Editing a nanobody against the ribonuclease P protein of Buchnera aphidicola

Target, the ribonuclease P protein component (possibly one domain of it): MNKNYFFSKKLRLLNYVDINKVYKNHSFFRIKAFQMIILSRLSYLEYPRLCINISKKYIKLSCDRNRIKRLVRESFRKLQYDLIKMDYIILFTSNISNISNIILNRNLGNLWNYYVFPNY

Starting nanobody: EVQLVESGGGLVQPGGSLRLSCTASGMDGRILLMGWYRQAPGNQRELAATIFLGIVKRYADSVKGRFTISRDKNTVYLQMNSLKPEDTAVYYCHLVLAKRGYALKEYWGQGTQVTVSS

The predicted pose of the binder on its target:
Amino acid sequence: MNKNYFFSKKLRLLNYVDINKVYKNHSFFRIKAFQMIILSRLSYLEYPRLCINISKKYIKLSCDRNRIKRLVRESFRKLQYDLIKMDYIILFTSNISNISNIILNRNLGNLWNYYVFPNY
Amino acid sequence: EVQLVESGGGLVQPGGSLRLSCTASGMDGRILLMGWYRQAPGNQRELAATIFLGIVKRYADSVKGRFTISRDKNTVYLQMNSLKPEDTAVYYCHLVLAKRGYALKEYWGQGTQVTVSS
Repeated sequence: MNKNYFFSKKLRLLNYVDINKVYKNHSFFRIKAFQMIILSRLSYLEYPRLCINISKKYIKLSCDRNRIKRLVRESFRKLQYDLIKMDYIILFTSNISNISNIILNRNLGNLWNYYVFPNY
Repeated sequence: EVQLVESGGGLVQPGGSLRLSCTASGMDGRILLMGWYRQAPGNQRELAATIFLGIVKRYADSVKGRFTISRDKNTVYLQMNSLKPEDTAVYYCHLVLAKRGYALKEYWGQGTQVTVSS
């Protein structure tokens, strides 16, 4: 069966109850770097899921929020078969709208690397 | 096949210390999480401590400041200090493995008795 790399509907963490489980103080895990936080929770599904939470408090322009969401989704969908199959929420702790796409992509890759299987 | 070998339990007086260890072997995946759960008679099994990715530690509120979890390769340790009678329980090693292409799998040790009594 051929793999696809789309950010398909199943990879989207949309259910309010499931999102709250990642936020609550049972079983969630937290890694912070590059002014971003990844919250993660064991899900036992056959695929990872992603929720992106960008606060208007930190990133005021909608064009900047949309650009950052696109880069996050692109980094996630390309890694979907290499990521540990958990539920993920990505949060932003400061205004990163001035960070270039190249630097943001690199930082996302380094951040996701905590959750990626080694190739060997 | 995955095996978990636990040791370090026993009988100790209140205020004493014990160190639990659990060694995992036969794994066909990456260790995502190792930890300790405990179960007192008549109670549900509850989290005592866990270490995620070898770096992110979490503790139950009832043991914070007294218990320290650590991991060296395939072995997880639980240093238990200032033990109280309320810490009396069977302590179970917990392992979660991640394997490329598969859902997460969890494994449990047989348990080791910790008894805190005069």

The target site includes strand residues F29 and I31, helix residues D82, Y114 and Y115, and loop stretches around F28, L42 to E46, I84 to M86 and F117 to P118. It is largely hydrophobic, with scattered charges. At the start, the nanobody's CDR1 touches target F29 and I84, its CDR2 reaches F28, F29, M86, Y114 and Y115, and its CDR3 meets L42, Y44, D82, I84, F117 and P118.

All structures and binding outcomes here come from computer prediction, not from measurement. Residues are numbered sequentially along each chain, without an antibody numbering scheme. Every step edits the nanobody and is compared with the baseline, the best design up to that point.

1. What does F52S+Y102K+L104I do to the starting design? It gives a predicted loss, and the baseline stays. In CDR2, F52 lies against target F29, M86 and Y115; the small serine keeps F29 and hydrogen-bonds to the target's F28 backbone, but lets go of M86 and Y115. In CDR3, positions 102 and 104 keep their partners, while A98 loses target I84. Reduced hydrophobic cover is a plausible cause.

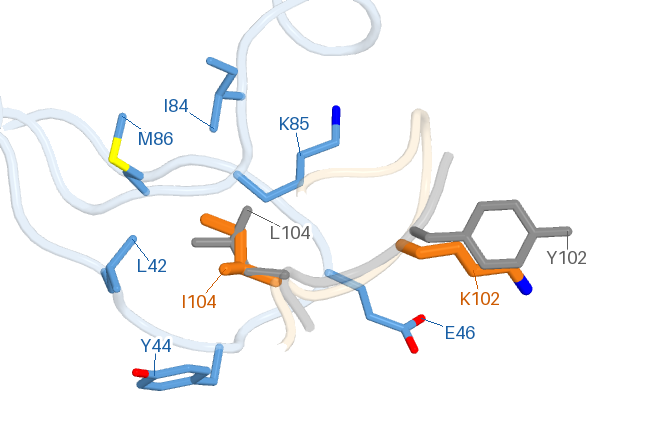
L104I and Y102K near target L42, Y44, E46 and K85, with old side chains in gray, new ones in orange and target residues in blue. Dashes in these pictures mark polar contacts in a single prediction; the text goes by what most predictions agree on, which may be fewer bonds.

2. How does I55F+V96I+L104E fare? It is predicted to destabilize the complex severely. In the baseline, binder I55 touches target Y114, V96 touches L42, and L104 touches L42 and Y44. The variant cannot be placed reliably, so its contacts are unknown. Extra bulk at 55 and 96, or a charge beside the hydrophobic L42, could be responsible.

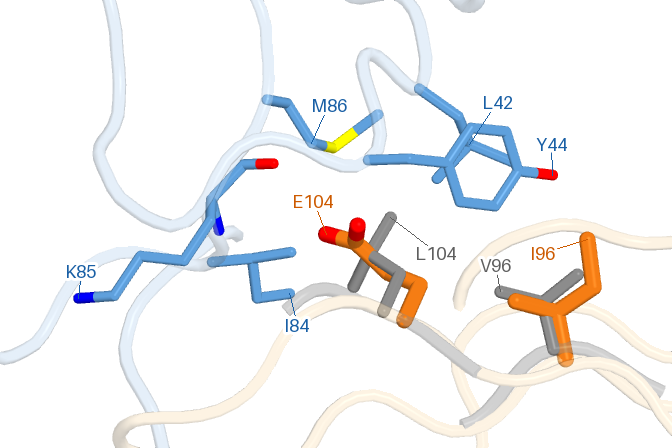
L104E and V96I with target L42, Y44 and I84.

3. What happens with Y102Q+A103I? The result is a large predicted loss. Both original CDR3 residues only graze the target, near E46 and K85, and the variant has no dependable binding position. Such light contacts do not explain the drop, though an effect on the loop's shape is possible.

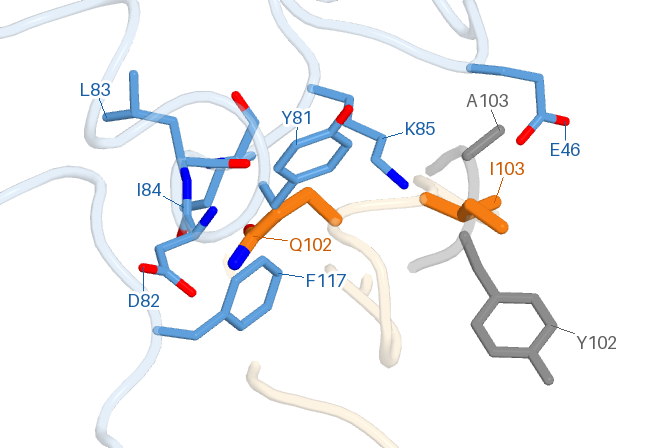
Y102Q and A103I, laid onto the baseline's pose, near target E46, I84 and K85.

4. What comes of L32V+R100T+G101P? Affinity is expected to fall sharply, and the model settles on no clear arrangement. Binder R100 normally forms a salt bridge with target D82, leans on F117 and hydrogen-bonds to the backbone of F117 and P118. Threonine has neither its charge nor its reach. Proline also restricts the CDR3 backbone, and valine shortens the CDR1 side chain that meets target I84, so the cause is not isolated.

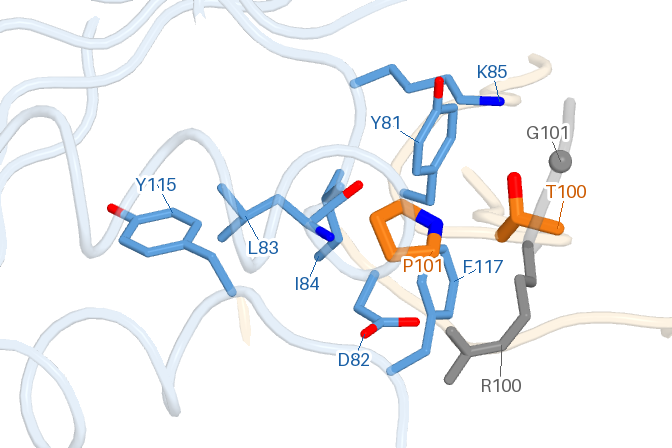
R100T and G101P, laid onto the baseline's pose, near target D82, K85 and F117.

5. What is the effect of R30F+A103P? This step brings a predicted gain and becomes the baseline. In CDR1, an arginine that merely skims the target gives way to a phenylalanine resting on target P118. In CDR3, proline turns alanine's glancing approach into packing against target Y44, L45 and E46, and may stiffen the loop. Binder R100 also trades its hydrogen bond to the target's F117 backbone for one to Y81. Either edit, or both, could account for the gain.

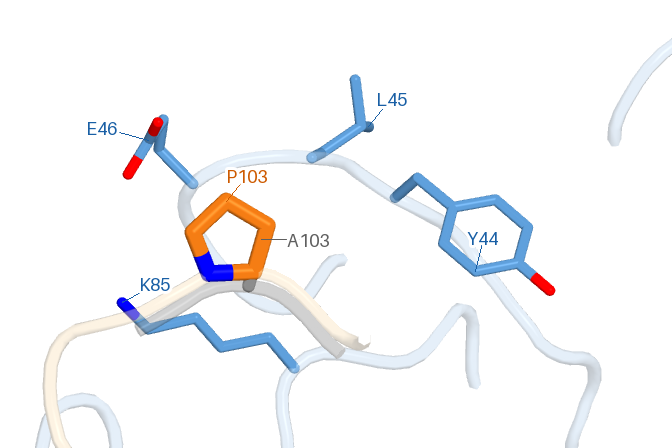
A103P beside target Y44, L45, E46 and K85.

6. With F30 and P103 in place, what does R58L+G101L do? Predicted affinity is about unchanged, so the baseline stays. In CDR2, R58 now hydrogen-bonds to the backbone of target N25 and H26; leucine gives up those bonds and lies against H26 and F29. At 101, glycine's backbone hydrogen bond to target K85 fades to a light touch. Binder L53 and I55 pick up target Y115 and Y114, so added packing may offset the lost polar contacts.

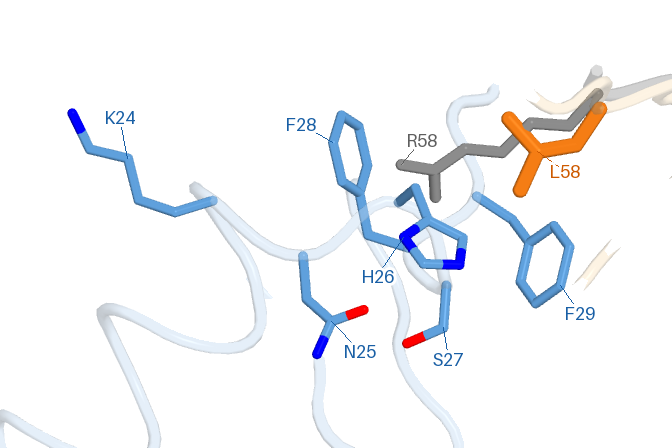
R58L with target N25, H26 and F29.

7. And F52L+G101L? A large loss is predicted. Binder L52 keeps target F29 but lacks the ring's contacts with M86 and Y115, and L101 again forfeits the hydrogen bond to target K85. Since step 6 shares G101L, the comparison suggests that, with R58 still present, leucine is a poorer fit at 52 than phenylalanine.

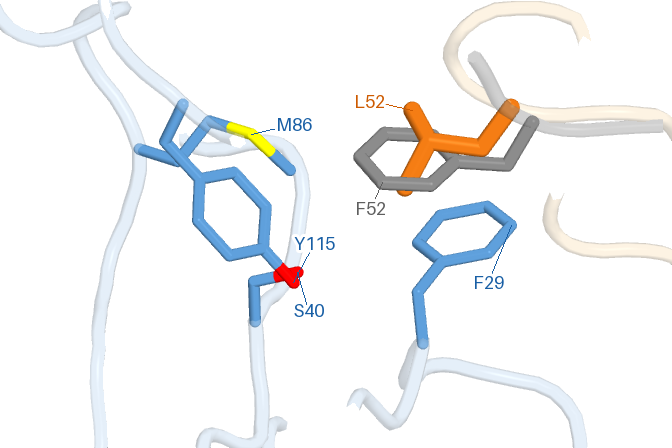
F52L among target F29, M86 and Y115.

8. Where does F30M+P103N+L104M lead? It is expected to reduce affinity greatly, and the variant's placement is uncertain. The edits replace the binder's ring on target P118, its proline along Y44 to E46, and its leucine on L42 and Y44. The flexible methionines and polar asparagine may hold these surfaces less well.

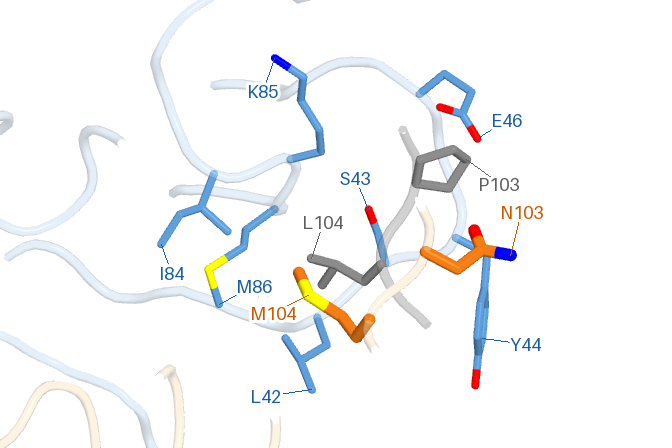
L104M and P103N near target L42, Y44 and E46.

9. How does K99R+G101L+E106D, all in CDR3, compare? It is predicted to stabilize the complex, and all three edits are carried forward. The shorter aspartate keeps glutamate's hydrogen bond to target Y44 and also nestles against that residue. Binder R99, like the lysine before it, only brushes the target. L101 loses the backbone hydrogen bond to target K85, but neighboring R100 takes it up, while releasing target Y81. A better-seated loop is a reasonable inference, though no single edit can be credited.

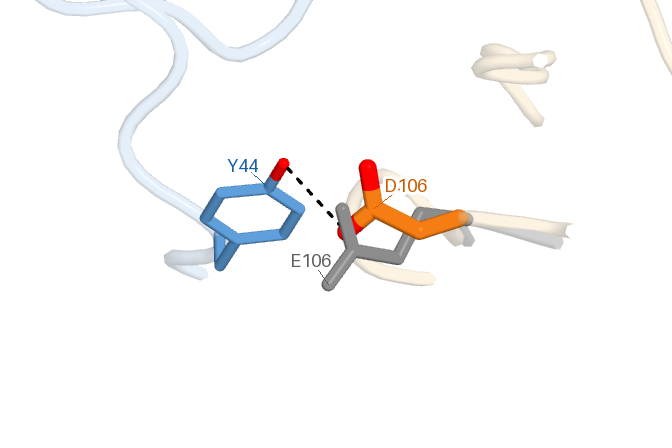
E106D next to target Y44.

10. What does F52L+K105E do to this baseline? It yields a predicted loss. As in step 7, binder L52 holds target F29 without M86 or Y115. In CDR3, K105 only skims target Y44, and glutamate has no lasting partner. Binder R58 and Y102 gain hydrogen bonds to target N25 and K85, but these apparently do not make up for the thinner packing, which includes A98 leaving target I84.

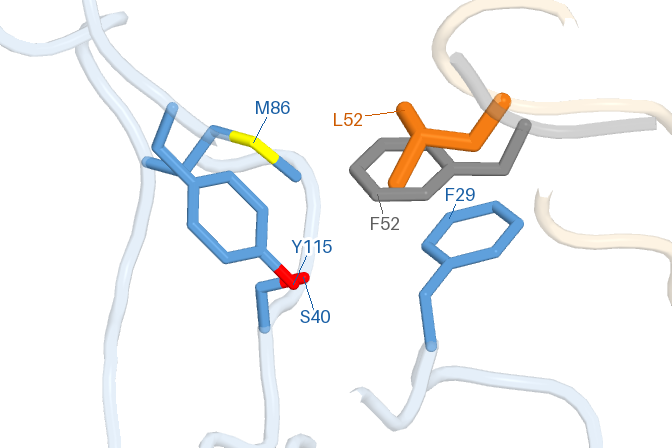
F52L with target F29, S40, M86 and Y115.

11. What follows from L53S+A98Y? The complex is predicted to be strongly destabilized, with no trustworthy geometry. Binder L53 in CDR2 rests on target Y115, and A98 in CDR3 sits against I84 and F117. Serine removes hydrophobic surface from the first spot, while tyrosine may be too large for the second.

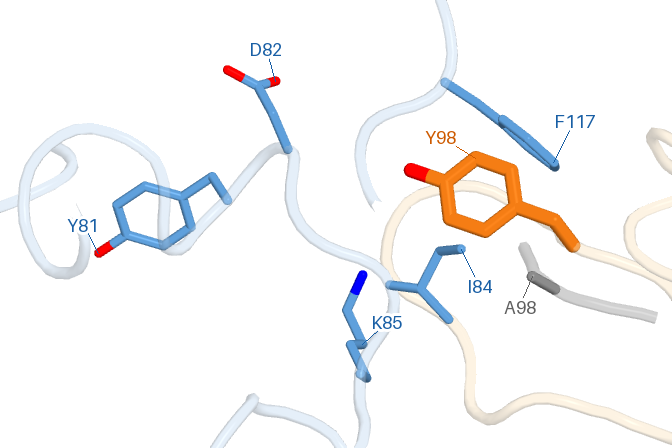
A98Y near target I84, K85 and F117.

12. How does V96I+Y102K+L104F turn out? The predicted loss is large. Binder I96 still meets target L42, but F104 keeps only L42 and loses Y44, and K102 drifts out of contact. Binder P103 also leaves target Y44, and R100 loses its hydrogen bond to K85. Larger side chains around target L42 may push CDR3 out of position.

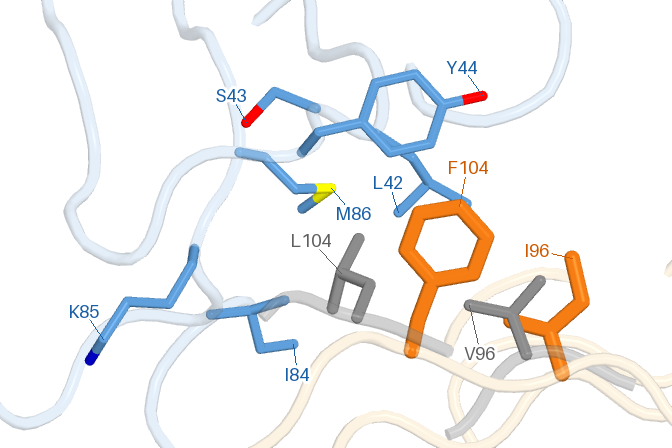
L104F and V96I with target L42, Y44 and K85.

13. What about A98S+L104E? A steep reduction in affinity is expected. Binder E104 stays against target L42 and Y44 and adds a salt bridge with K85. However, S98 keeps only target F117, losing I84, and P103 loses L45. The new ion pair apparently cannot repay the cost of placing polar groups on hydrophobic surface.

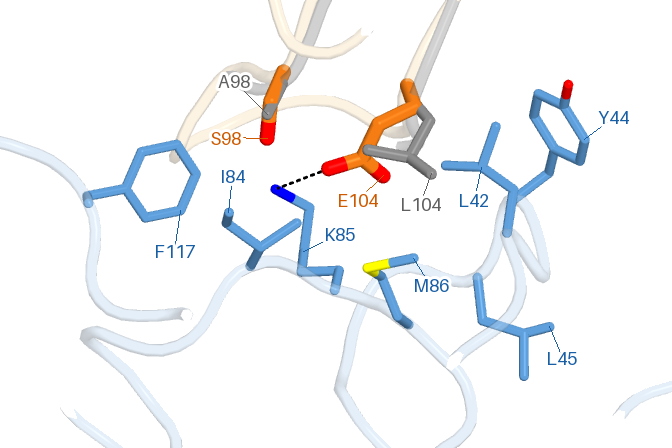
L104E and A98S near target L42, Y44, I84, K85 and F117.

14. What results from L32R+T50N+L104F? This is a major predicted loss, and the variant finds no convincing position. Binder L32 lies on target I84 and M86, an unlikely home for arginine's charge. T50 in CDR2 only grazes target F29, and F104 repeats an edit from step 12. Their separate effects are unknown.

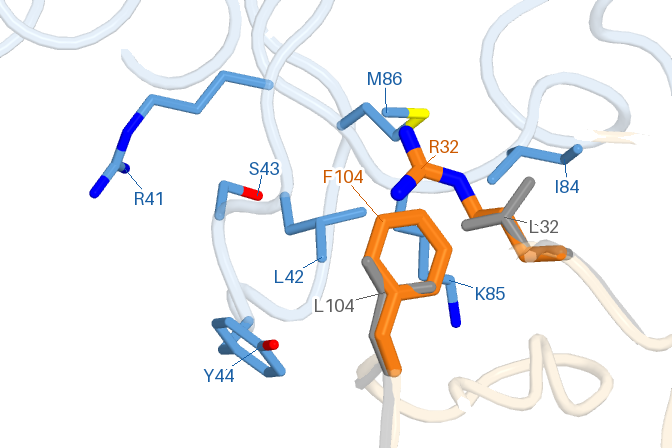
L32R and L104F, laid onto the baseline's pose, near target L42, Y44, I84 and M86.

15. What does F52L+R58L+K105E produce? It is expected to enhance affinity, and it becomes the baseline. Binder L58 drops arginine's hydrogen bonds to the backbone of target H26 and F28 and lies against S27 and F29. L52 now reaches target Y115 as well as F29, V56 joins in on F29, and L33 gains L42. E105 still has no lasting partner. Step 10 differs only in lacking R58L, so that edit turns a predicted loss into a gain here, perhaps by letting CDR2 settle more closely around target F29.

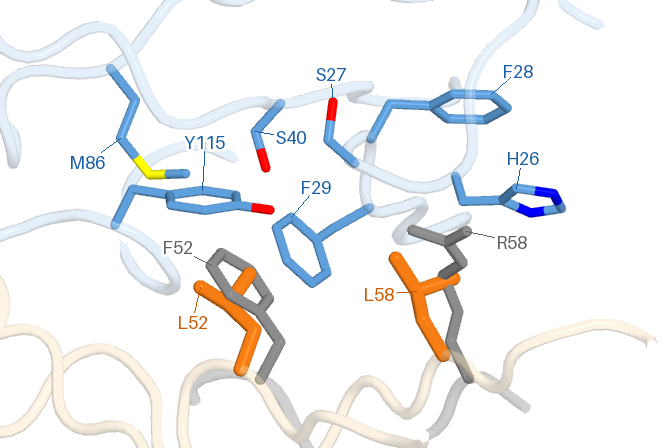
R58L and F52L with target S27, F29 and Y115.

16. How does L58Y+Y59T+L104Y perform? It is predicted to destabilize the complex markedly. Binder Y58 moves from target S27 and F29 to F28, while position 59 stays clear of the target. Y104 keeps target L42, reaches I84, K85 and F117 and hydrogen-bonds to the K85 backbone, but abandons Y44. Binder L32, A98 and P103 lose target M86, I84 and Y44, respectively, suggesting that the tyrosines make their contacts at other residues' expense.

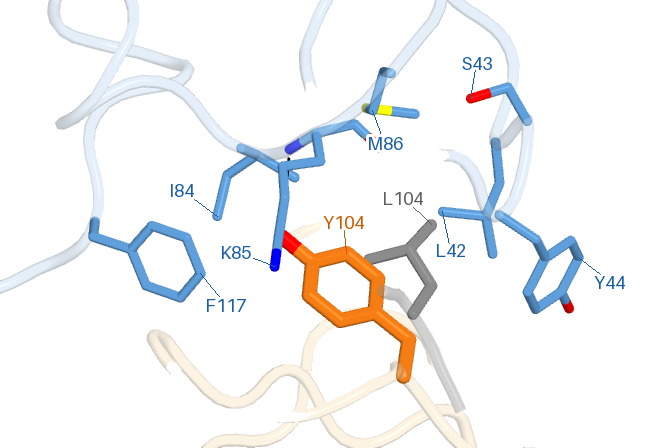
L104Y among target L42, Y44, I84, K85 and F117.

17. What does L53F+V56Y+V96L bring? A heavy loss is predicted, with no well-defined complex, and the baseline stays. Binder L53 touches target Y115, V56 touches F29 and I31, and V96 touches L42. Each replacement is larger, so crowding is a plausible explanation.

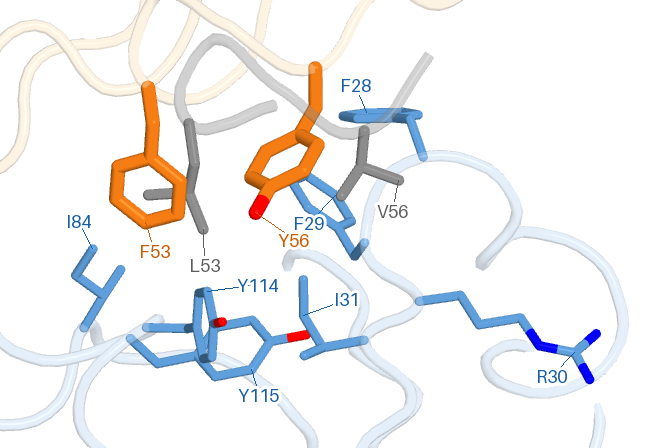
L53F and V56Y near target F29, I31 and Y115.

The best design overall comes from step 15 and carries R30F+F52L+R58L+K99R+G101L+A103P+K105E+E106D. It shows a large predicted gain over the start, and its interface is modelled with confidence.

Final nanobody: EVQLVESGGGLVQPGGSLRLSCTASGMDGFILLMGWYRQAPGNQRELAATILLGIVKLYADSVKGRFTISRDKNTVYLQMNSLKPEDTAVYYCHLVLARRLYPLEDYWGQGTQVTVSS

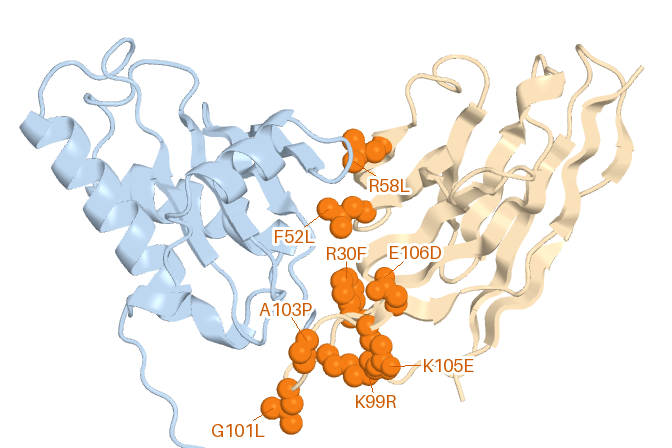
The whole final complex, with the target in pale blue, the nanobody in pale orange and side chains that differ from the start as orange spheres.

What does this target want from a binder? The predictions favor closely fitted hydrophobic side chains. Binder L33, T50, L52, V56 and L58 gather around target F29, while L52, L53 and I55 cover target Y115 and Y114. Leucine at 52 is favored only alongside leucine at 58. Around target I84, F117 and P118, the favored binder residues are an aromatic F30, an aliphatic L32 and a small A98. Along target L42 to E46, they are V96, P103 and L104.

The favored polar contacts are specific: binder R100 pairs its positive charge with target D82, the backbone at 100 and 102 hydrogen-bonds to target K85, and a short acidic D106 bonds to target Y44.

The predictions argue against enlarging binder V56, V96 or A98, putting polar or charged groups at 32, 53 or 98, and removing R100. Every variant that replaces L104 also gives a predicted loss, even when it adds a salt bridge or hydrogen bond. These edits all come in combinations, so the warnings are patterns rather than proven single-residue effects.